Side-chain substitutions in a minibinder against a RiboL-PSP-HEPN protein

The target is a RiboL-PSP-HEPN domain-containing protein from Pseudomonas, possibly a single domain of it.

Target sequence: MLFEGVRALSRERLAEVQQLLNHIVSLEPEDVTTPHPPEVKILRGFFYVHLYAALEKSINEAVQLTLRLIASQNTPAKDYKLSFGSVVARGRLQAFKGCSYKVYNDNASSIFSSLESNEITNIDEFQFSDVLMNVWTNSILEVFNSFGIASFVVEPRVRTTIDELVENRNKVAHGRESALTVGERHRSRILRDKFSIVTNLIDSVIAHLEIFYNTRAFLKVN

Starting binder sequence: SRKDEARKRFQRAMRKLVKDYLKAEKKLRKKGNKKDLSKLFRYAVRETSRILKEYRREMKEAQ

Computed backbone of the complex, before any changes:
């Protein structure tokens, strides 16, 4: 129920990408020896970008929703599992990263005492926006590790697909390669596989975060 | 039919966008203007999304 809004937005974005793919399929020559028009190559380049946008927005929204829901429980810091502690102590960890040697020991001690506090912790729902600015496989894994979710794994084929998608989108976005160049690499058969992998990854991320929230896996038992 | 008209509008809009993009991108690459290439890219992404959303709306209304 609580995660259905994020699912619906994800499905709408993916439906748009599917329509773009259907359009590309309708324009691709059936004869493998026929040269591809530049227009088709550009559309395949656009497909990568739109597929990445669906991935990026869906993952960010799922993480933000999860943190917003957790924050709304108004939980004392001491009641969170230590495996979720880096999320709880984010502000103090950021201060610690930039501190001088003069205050190092005091700031370090403060992190641990804050995790034992009876005070309600303010969890920033946007704290992973920098990590998820580019949705690399390792960026997703970093979020799950910070949450203490050990069960989430990414198969090598999925990792390859996701990281290539991010790299190609970045090359086009920064002007290092054209959409036409990126679109030359794979025909629609391969693009269908990438679409399926991204769809399944998004679904898996949302499902793991939903279970994590619904089971209150971020809280100490008792 | 209304579905056929929506499909034709979508196809024309996408063809025009891609041709305009191809011409503009070629010109900007010859100049080496990365800033304007990024602007063109963002425009093409927004327009692709707008055209897809409009087509999806028209197809739903034709049901």
């Amino acid at each position: 129920m609580l995660f259905e809004g994020v699912r619906a937005l994800s499905r709408e974005r993916l439906a748009e990408v599917q329509q773009l793919l259907n359009h590309i399929v309708s324009l691709e020559p059936e004869d493998v020896t026929t040269p591809h028009p530049p227009e088709v190559k550009i559309l395949r380049g656009f497909f990568y970008v739109h597929l990445y946008a669906a991935l990026e927005k869906s993952i960010n929204e799922a993480v933000q929703l999860t943190l917003r829901l957790i924050a709304s429980q108004n939980t004392p810091a001491k009641d969170y599992k230590l495996s979720f502690g880096s999320v709880v102590a984010r502000g103090r960890l950021q201060a610690f990263k930039g501190c001088s040697y003069k205050v190092y020991n005091d700031n370090a001690s403060s992190i641990f005492s804050s995790l034992e506090s009876n005070e309600i912790t303010n969890i920033d729902e946007f704290q992973f926006s920098d990590v998820l600015m580019n949705v690399w496989t390792n960026s997703i894994l970093e979020v799950f590790n910070s949450f203490g979710i050990a069960s989430f794994v990414v198969e090598p084929r999925v990792r390859t697909t996701i990281d290539e998608l991010v790299e190609n989108r970045n090359k086009v976005a920064h002007g290092r390669e054209s959409a036409l160049t990126v679109g030359e690499r794979h025909r629609s058969r391969i693009l269908r596989d990438k679409f399926s992998i991204v769809t399944n990854l998004i679904d898996s991320v949302i499902a793991h975060l939903e279970i994590f929230y619904n089971t209150r896996a971020f809280l100490k038992v008792n | 039919s209304r579905k056929d008209e929506a499909r034709k509008r979508f196809q024309r809009a996408m063809r025009k966008l891609v041709k305009d993009y191809l011409k503009a991108e070629k010109k900007l690459r010859k100049k080496g203007n990365k800033k304007d290439l990024s602007k063109l890219f963002r425009y093409a992404v927004r327009e692709t999304s707008r055209i897809l959303k409009e087509y999806r709306r028209e197809m739903k209304e034709a049901q």

All structures and binding outcomes described here come from a model, and none has been measured.

The first design alters the binder by M59Q, in helix 2, where Met59 makes no lasting contact with the target. Its predicted grip is thereby tightened. Gln59 hydrogen-bonds to target Gln19, and the gain probably comes from this pairing of amides, which methionine cannot offer. This design becomes the baseline, the one that new designs are built on and compared with.

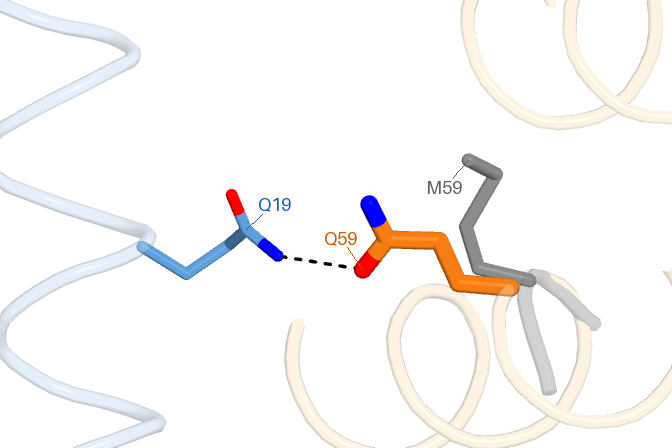
M59Q beside target Gln19, with the old side chain in gray, the new one in orange and the target in blue. Each close-up shows one of several predicted models, with close polar atoms joined by dashes; some don't hold up in repeat predictions, and the text doesn't count them.

The next design combines R15E and L22F in helix 1 with F41V in helix 2. Arg15 grazes target Glu39, Leu22 rests on target Ile42, and Phe41 covers target Val49, Val172 and Ala173. With these substitutions, modelled binding appears greatly diminished. The binder sits differently, with Phe22 on the patch that Phe41 held. Removing one ring and adding another elsewhere may have drawn it into a poorer arrangement.

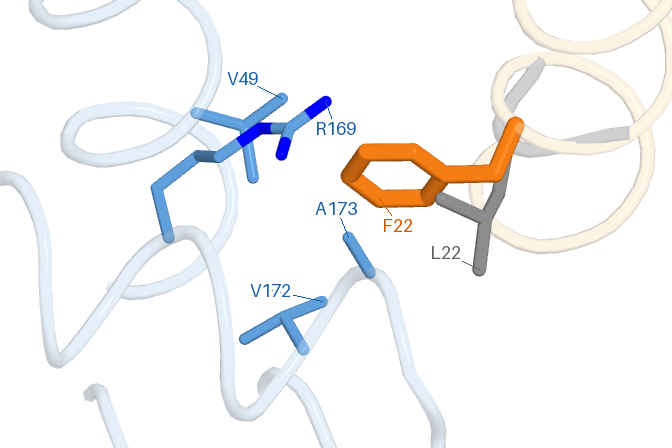
L22F near target Val49, Arg169, Val172 and Ala173, with the old binder laid onto the new pose.

R29K, F41I and R56Y come next. Arg29, in helix 1, hydrogen-bonds to the backbone of target Gly175 in a loop, Phe41 fills its hydrophobic patch, and Arg56, in helix 2, forms a salt bridge with target Glu12. For this set, predicted binding is lower. Lys29 loses the hydrogen bond, Ile41 reaches only target Val172, and Tyr56 trades the salt bridge for packing. Any of these could contribute.

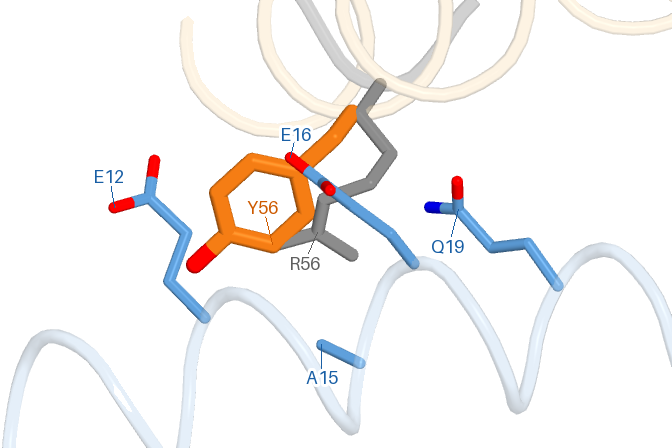
R56Y against target Glu12, Ala15, Glu16 and Gln19.

Another design carries Q11Y, R15K, V18M and S49H. Val18, in helix 1, nestles among target Glu39, Ile42 and Leu43, while the other three residues only brush the target. The computed grip is loosened considerably. Met18 extends to target Phe46, but binder Tyr21 leaves target Ala179, Ser38 loses its hydrogen bond to target Ala173, and Lys53 its salt bridge to target Glu16. Such scattered losses suggest that added bulk unseats the helices.

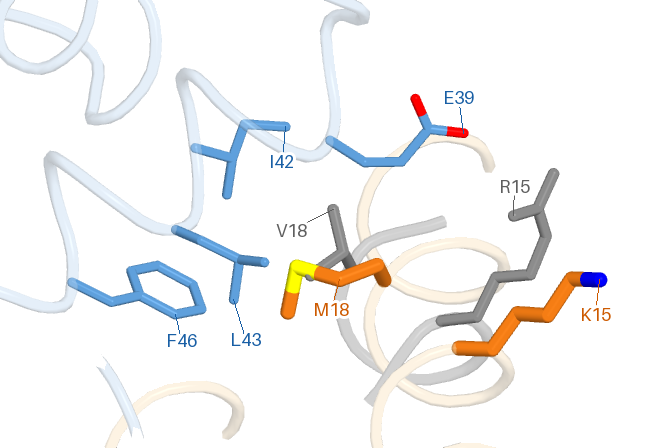
V18M and R15K with target Glu39, Ile42, Leu43 and Phe46.

V45M, T48S and Y55L all lie in helix 2, where Val45 touches target Val49, Thr48 target His50, and Tyr55 target Gln19. In their presence, predicted binding appears enhanced. Met45 spans target Phe46, Val49 and His50, Ser48 hydrogen-bonds to that histidine, and Leu55 stays on target Gln19. The long, flexible methionine plausibly covers surface that valine cannot reach, though none of these substitutions is tested alone. All three enter the baseline.

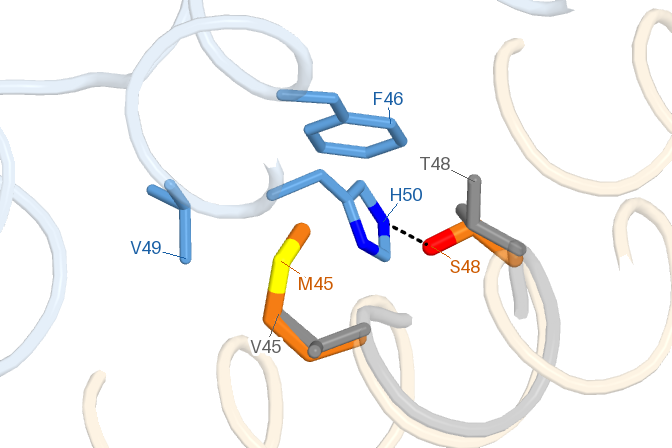
V45M and T48S facing target Phe46, Val49 and His50.

L52H changes a helix 2 leucine that lies against target Gln19, Leu20 and His50. For this substitution, computed binding is much lower. His52 contacts target Glu16 and Leu20, while binder Met14, Ala44 and Met45 lose their packing on target Leu43, Phe46 and His50, respectively. A flat, polar ring seems a poor match for this site, and the disturbance spreads well beyond it.

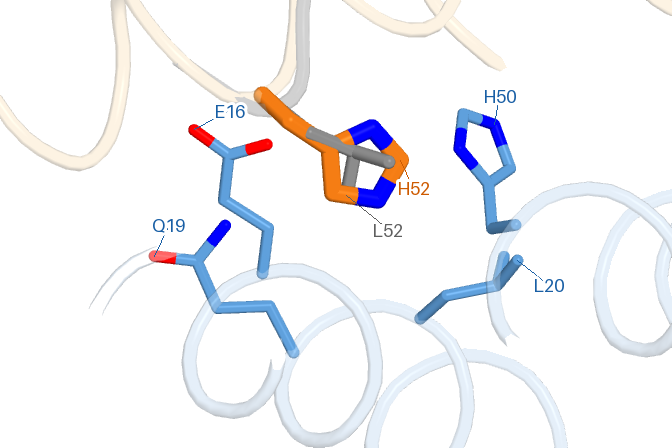
L52H among target Glu16, Gln19, Leu20 and His50.

Now the binder is altered by V18K, R29H, K34S and L52Y. Val18 and Leu52 occupy largely nonpolar sites, Arg29 holds the target loop, and Lys34 skims target His174 and Gly175. The predicted grip is loosened sharply. The binder cannot be placed reliably, so there are no new contacts to read. A charge at position 18 and a large ring at 52 are reasonable suspects, but only that.

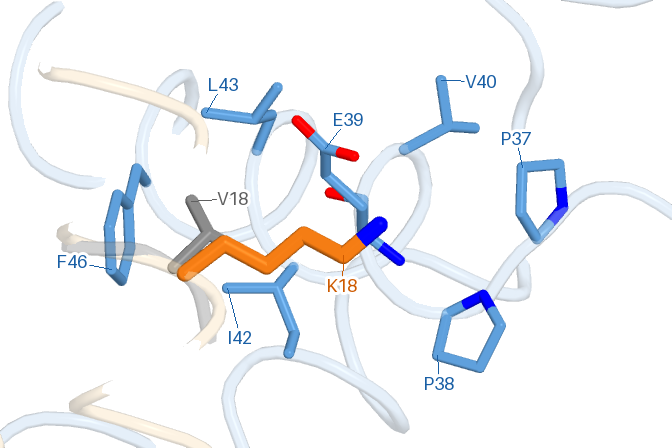
V18K near target Glu39, Ile42, Leu43 and Phe46, with the variant laid onto the earlier design's pose.

Consider M14S, E25Q, A44Y and L55N. In that order, the old residues touch target Leu43, Ser178, Phe46 and Gln19. With all four replaced, modelled binding appears essentially unaffected. Ser14 hydrogen-bonds to target His23 and Asn55 to target Gln19, and Tyr44 remains on target Phe46. However, binder Arg29 loses its bond to the target loop and Gln25 scarcely reaches it, so gains and losses may cancel.

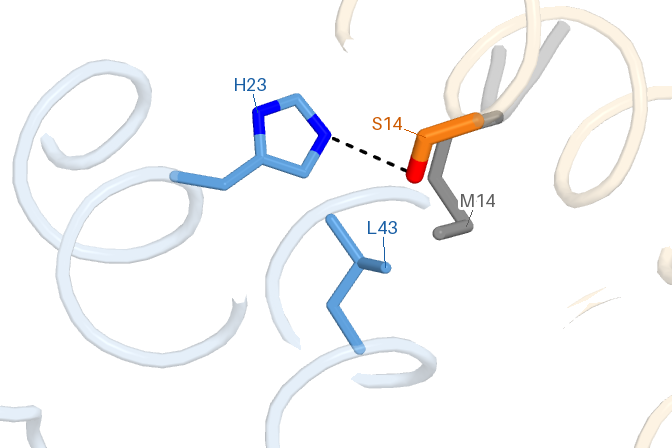
M14S with target His23 and Leu43.

The next design has E25D, K30A, R56V and K60R. In helix 1, Glu25 leans on target Ser178 and Lys30 has no regular partner. In helix 2, Arg56 and Lys60 both form salt bridges with target Glu12. For this combination, predicted binding is higher. Asp25 stays on target Ser178, and binder Val56 and Lys53 pack against target Glu16. Both bridges to target Glu12 disappear, so they seem dispensable, but the contacts do not clearly explain the gain. This design is the new baseline.

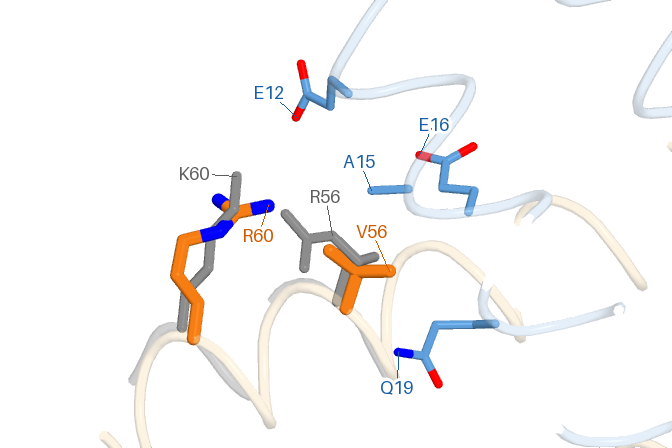
R56V and K60R beside target Glu12, Ala15, Glu16 and Gln19.

The binder now receives Y21S, R29Y, K53H and L55N. Tyr21 lies across target Ile42, Phe46 and Ala179 and hydrogen-bonds to that alanine's backbone. Arg29 bonds to target Gly175, Lys53 pairs with target Glu16, and Leu55 touches target Gln19. The modelled grip is greatly loosened. Ser21 hardly reaches its site, Tyr29 leaves the loop, and His53 offers a hydrogen bond in place of the salt bridge. Losing both helix 1 anchors is probably costly.

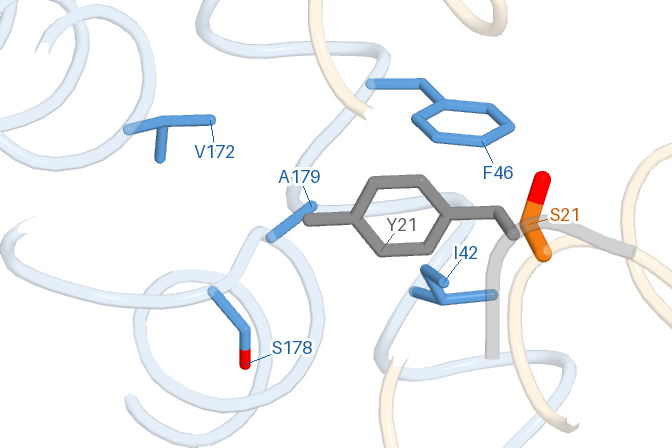
Y21S near target Ile42, Phe46, Val172, Ser178 and Ala179.

V18I, K34R and F41W each enlarge a side chain. Val18 and Phe41 sit on their hydrophobic patches, and Lys34 lightly touches the target loop. In the presence of these substitutions, computed binding appears about the same. Ile18 and Trp41 keep the old contacts and add target Phe46, while Arg34 settles on target Gly175 and Arg176. The sites seem to have room, but extra contacts need not bring a gain, and the baseline stands.

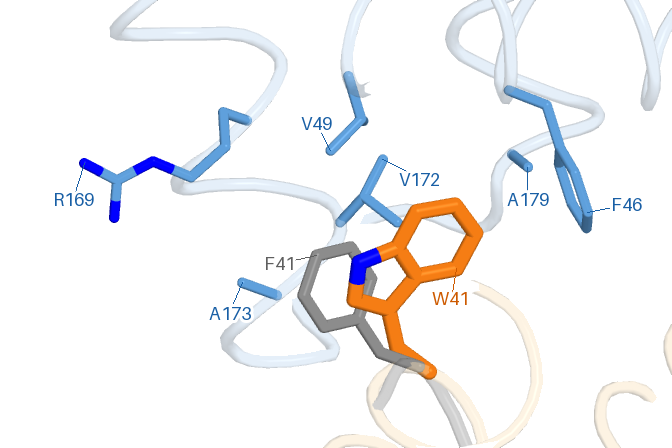
F41W against target Phe46, Val49, Val172 and Ala173.

L55S replaces the leucine resting on target Gln19. For this substitution, predicted binding is steady. Ser55 still touches that glutamine and now hydrogen-bonds to it, which may make up for the lost nonpolar surface. The baseline keeps Leu55.

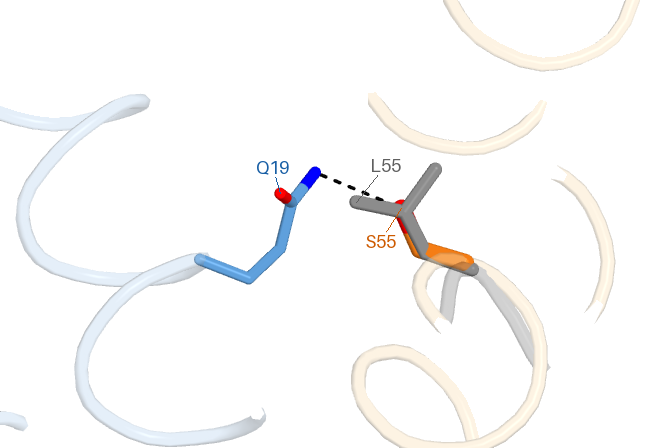
L55S beside target Gln19.

Next come V18A, R29H, K53S and Q59S. Val18 meets target Glu39, Ile42 and Leu43, while Arg29, Lys53 and Gln59 make polar links to target Gly175, Glu16 and Gln19, respectively. The expected grip is loosened. Ala18 retains its neighbors and His29 the backbone bond, but Ser53 reduces the salt bridge to a hydrogen bond and Ser59 loses contact. The short, uncharged serines may contribute to the decline.

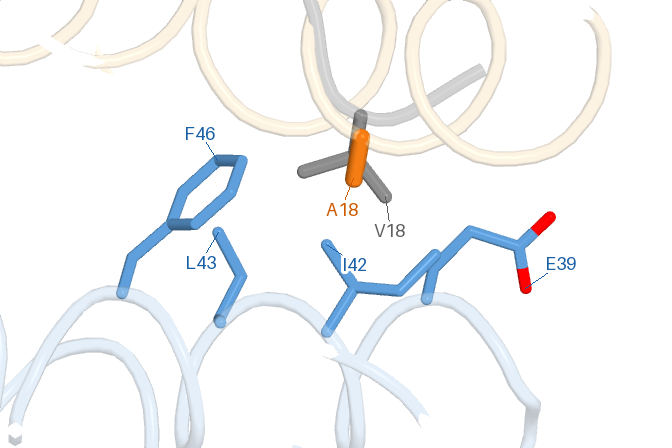
V18A among target Glu39, Ile42, Leu43 and Phe46.

Another design joins F41L, L55Y, Q59M and R60K. Phe41 covers target Val49, Val172 and Ala173, binder Leu55 and Gln59 engage target Gln19, and Arg60 grazes target Glu12. With these changes, modelled binding appears largely unaffected. Leu41 gives up target Val49, and Met59 cannot keep the hydrogen bond. Given the earlier gain from Gln59, the contacts do not explain why this costs so little.

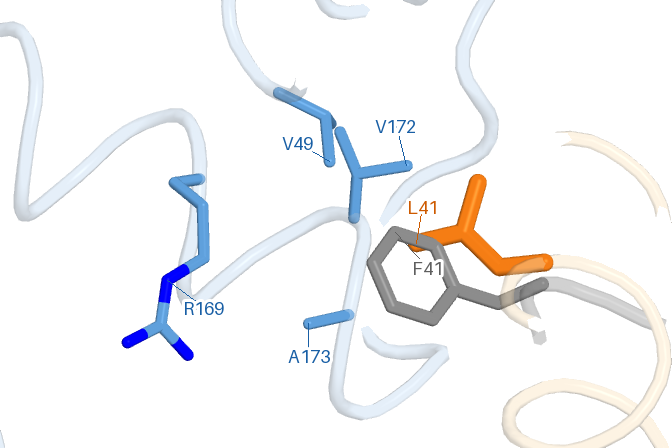
F41L with target Val49, Arg169, Val172 and Ala173.

Now take V18L, K34R, S38P and L52F. Val18 sits among target Glu39, Ile42 and Leu43. In helix 2, Lys34 skims the target loop, Ser38 hydrogen-bonds to the backbone of target Ala173, and Leu52 lies against target Glu16, Gln19, Leu20 and His50. For this set, computed binding is much lower. Leu18 adds target Phe46 and Arg34 bonds to target Gly175, but Pro38 loses the hydrogen bond, Phe52 keeps only target Gln19 and Leu20, and binder Lys53 loses its salt bridge. The proline may distort helix 2, and the ring may fit poorly where leucine sat.

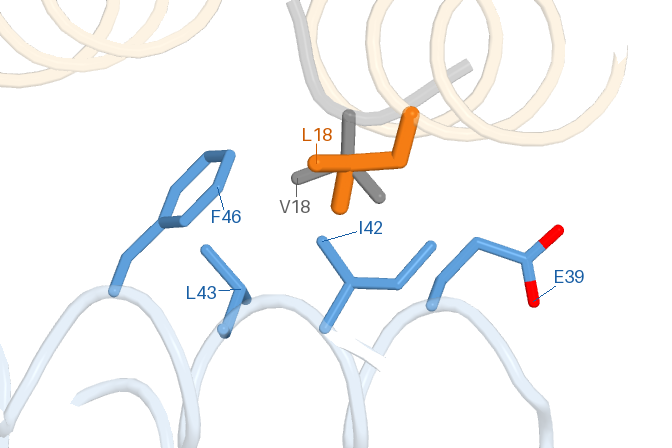
V18L among target Glu39, Ile42, Leu43 and Phe46.

F41L is then made alone on the same baseline, removing the ring from target Val49, Val172 and Ala173. The predicted grip is kept as it was. Leu41 holds target Val172 and Ala173, which suggests that a suitably shaped hydrophobic side chain is enough here and need not be aromatic. Phe41 stays in the baseline.

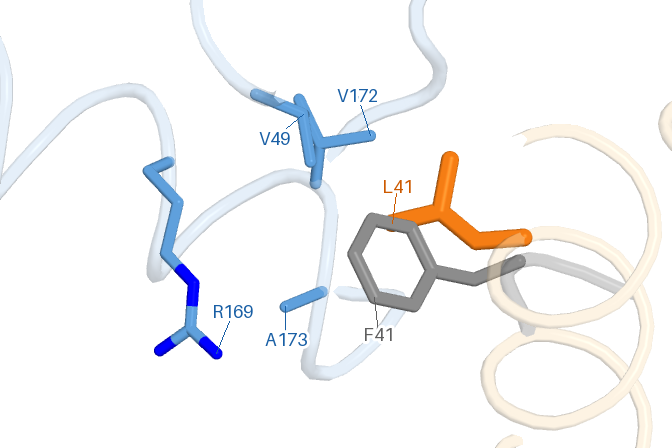
F41L near target Val49, Arg169, Val172 and Ala173.

The binder is next altered by V18N, S49Y and K53N. Val18 packs against target Glu39, Ile42 and Leu43, binder Ser49 skims target Glu16 and His50, and Lys53 bridges to target Glu16. With these substitutions, computed binding appears diminished. Asn18 hydrogen-bonds to the backbone of target Glu39 but leaves target Leu43, Tyr49 meets target His50, and Asn53 hydrogen-bonds to target Glu16. These contacts apparently do not repay the lost hydrophobic packing and charge pairing.

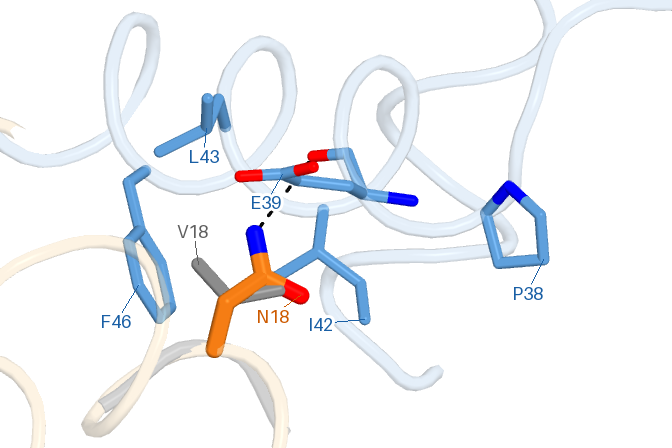
V18N near target Pro38, Glu39, Ile42, Leu43 and Phe46.

Another design carries V18I, Y21Q and R60M. Val18 occupies its usual site, Tyr21 spans target Ile42, Phe46 and Ala179, and Arg60 brushes target Glu12. For this combination, predicted binding is lower. Ile18 again reaches target Phe46, but Gln21 only grazes that ring and loses the bond to target Ala179, and Met60 has no lasting partner. Since Ile18 is tolerated in an earlier combination, the missing tyrosine is the likeliest cause, though it is not tested alone.

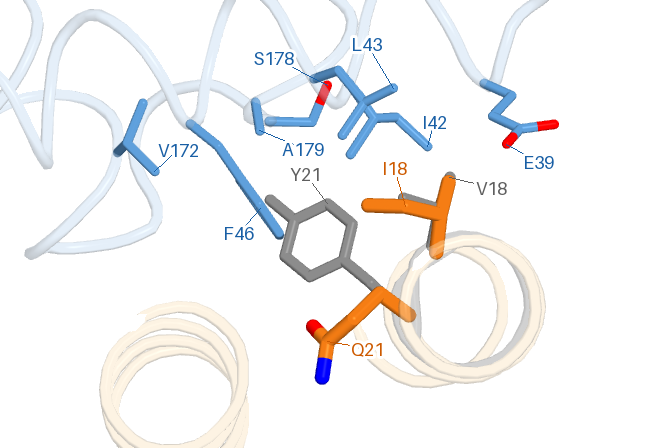
V18I and Y21Q with target Glu39, Ile42, Leu43, Phe46 and Ala179.

The best design overall is therefore the baseline carrying E25D, K30A, V45M, T48S, Y55L, R56V, M59Q and K60R. It is predicted to bind far better than the starting binder, and its interface is modelled with confidence.

Final binder sequence: SRKDEARKRFQRAMRKLVKDYLKADKKLRAKGNKKDLSKLFRYAMRESSRILKELVREQREAQ

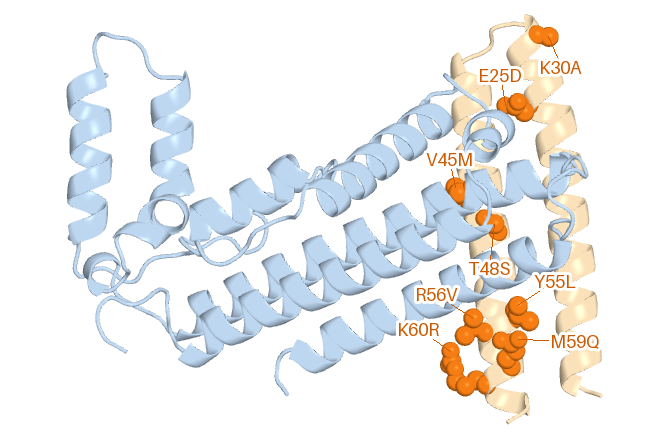
The final complex, with the target in pale blue, the binder in pale orange and the side chains that differ from the start as orange spheres.

Against this target, the predictions favor a hydrophobic center with polar links around it. On binder helix 1, they favor valine or isoleucine at 18 against target Ile42 and Leu43, and tyrosine at 21 across target Phe46 and Ala179. On helix 2, position 41 accepts phenylalanine, leucine or tryptophan over target Val172 and Ala173, and Met45 and Ser48 appear together in an improved design, both meeting target His50. Position 52 favors leucine against target Leu20.

The favored polar links join binder Arg29 and Ser38 to the backbone of target Gly175 and Ala173, binder Lys53 to target Glu16, and binder Gln59 to target Gln19, although the last seems to matter less in a later combination. Binder position 55 is permissive, and salt bridges to target Glu12 seem unnecessary. The predictions disfavor rings at binder position 52, polar or charged residues at 18, replacing Tyr21 or Arg29, and losing the charge at 53. Of these warnings, only histidine at 52 rests on a single substitution, and the others are inferred from combinations.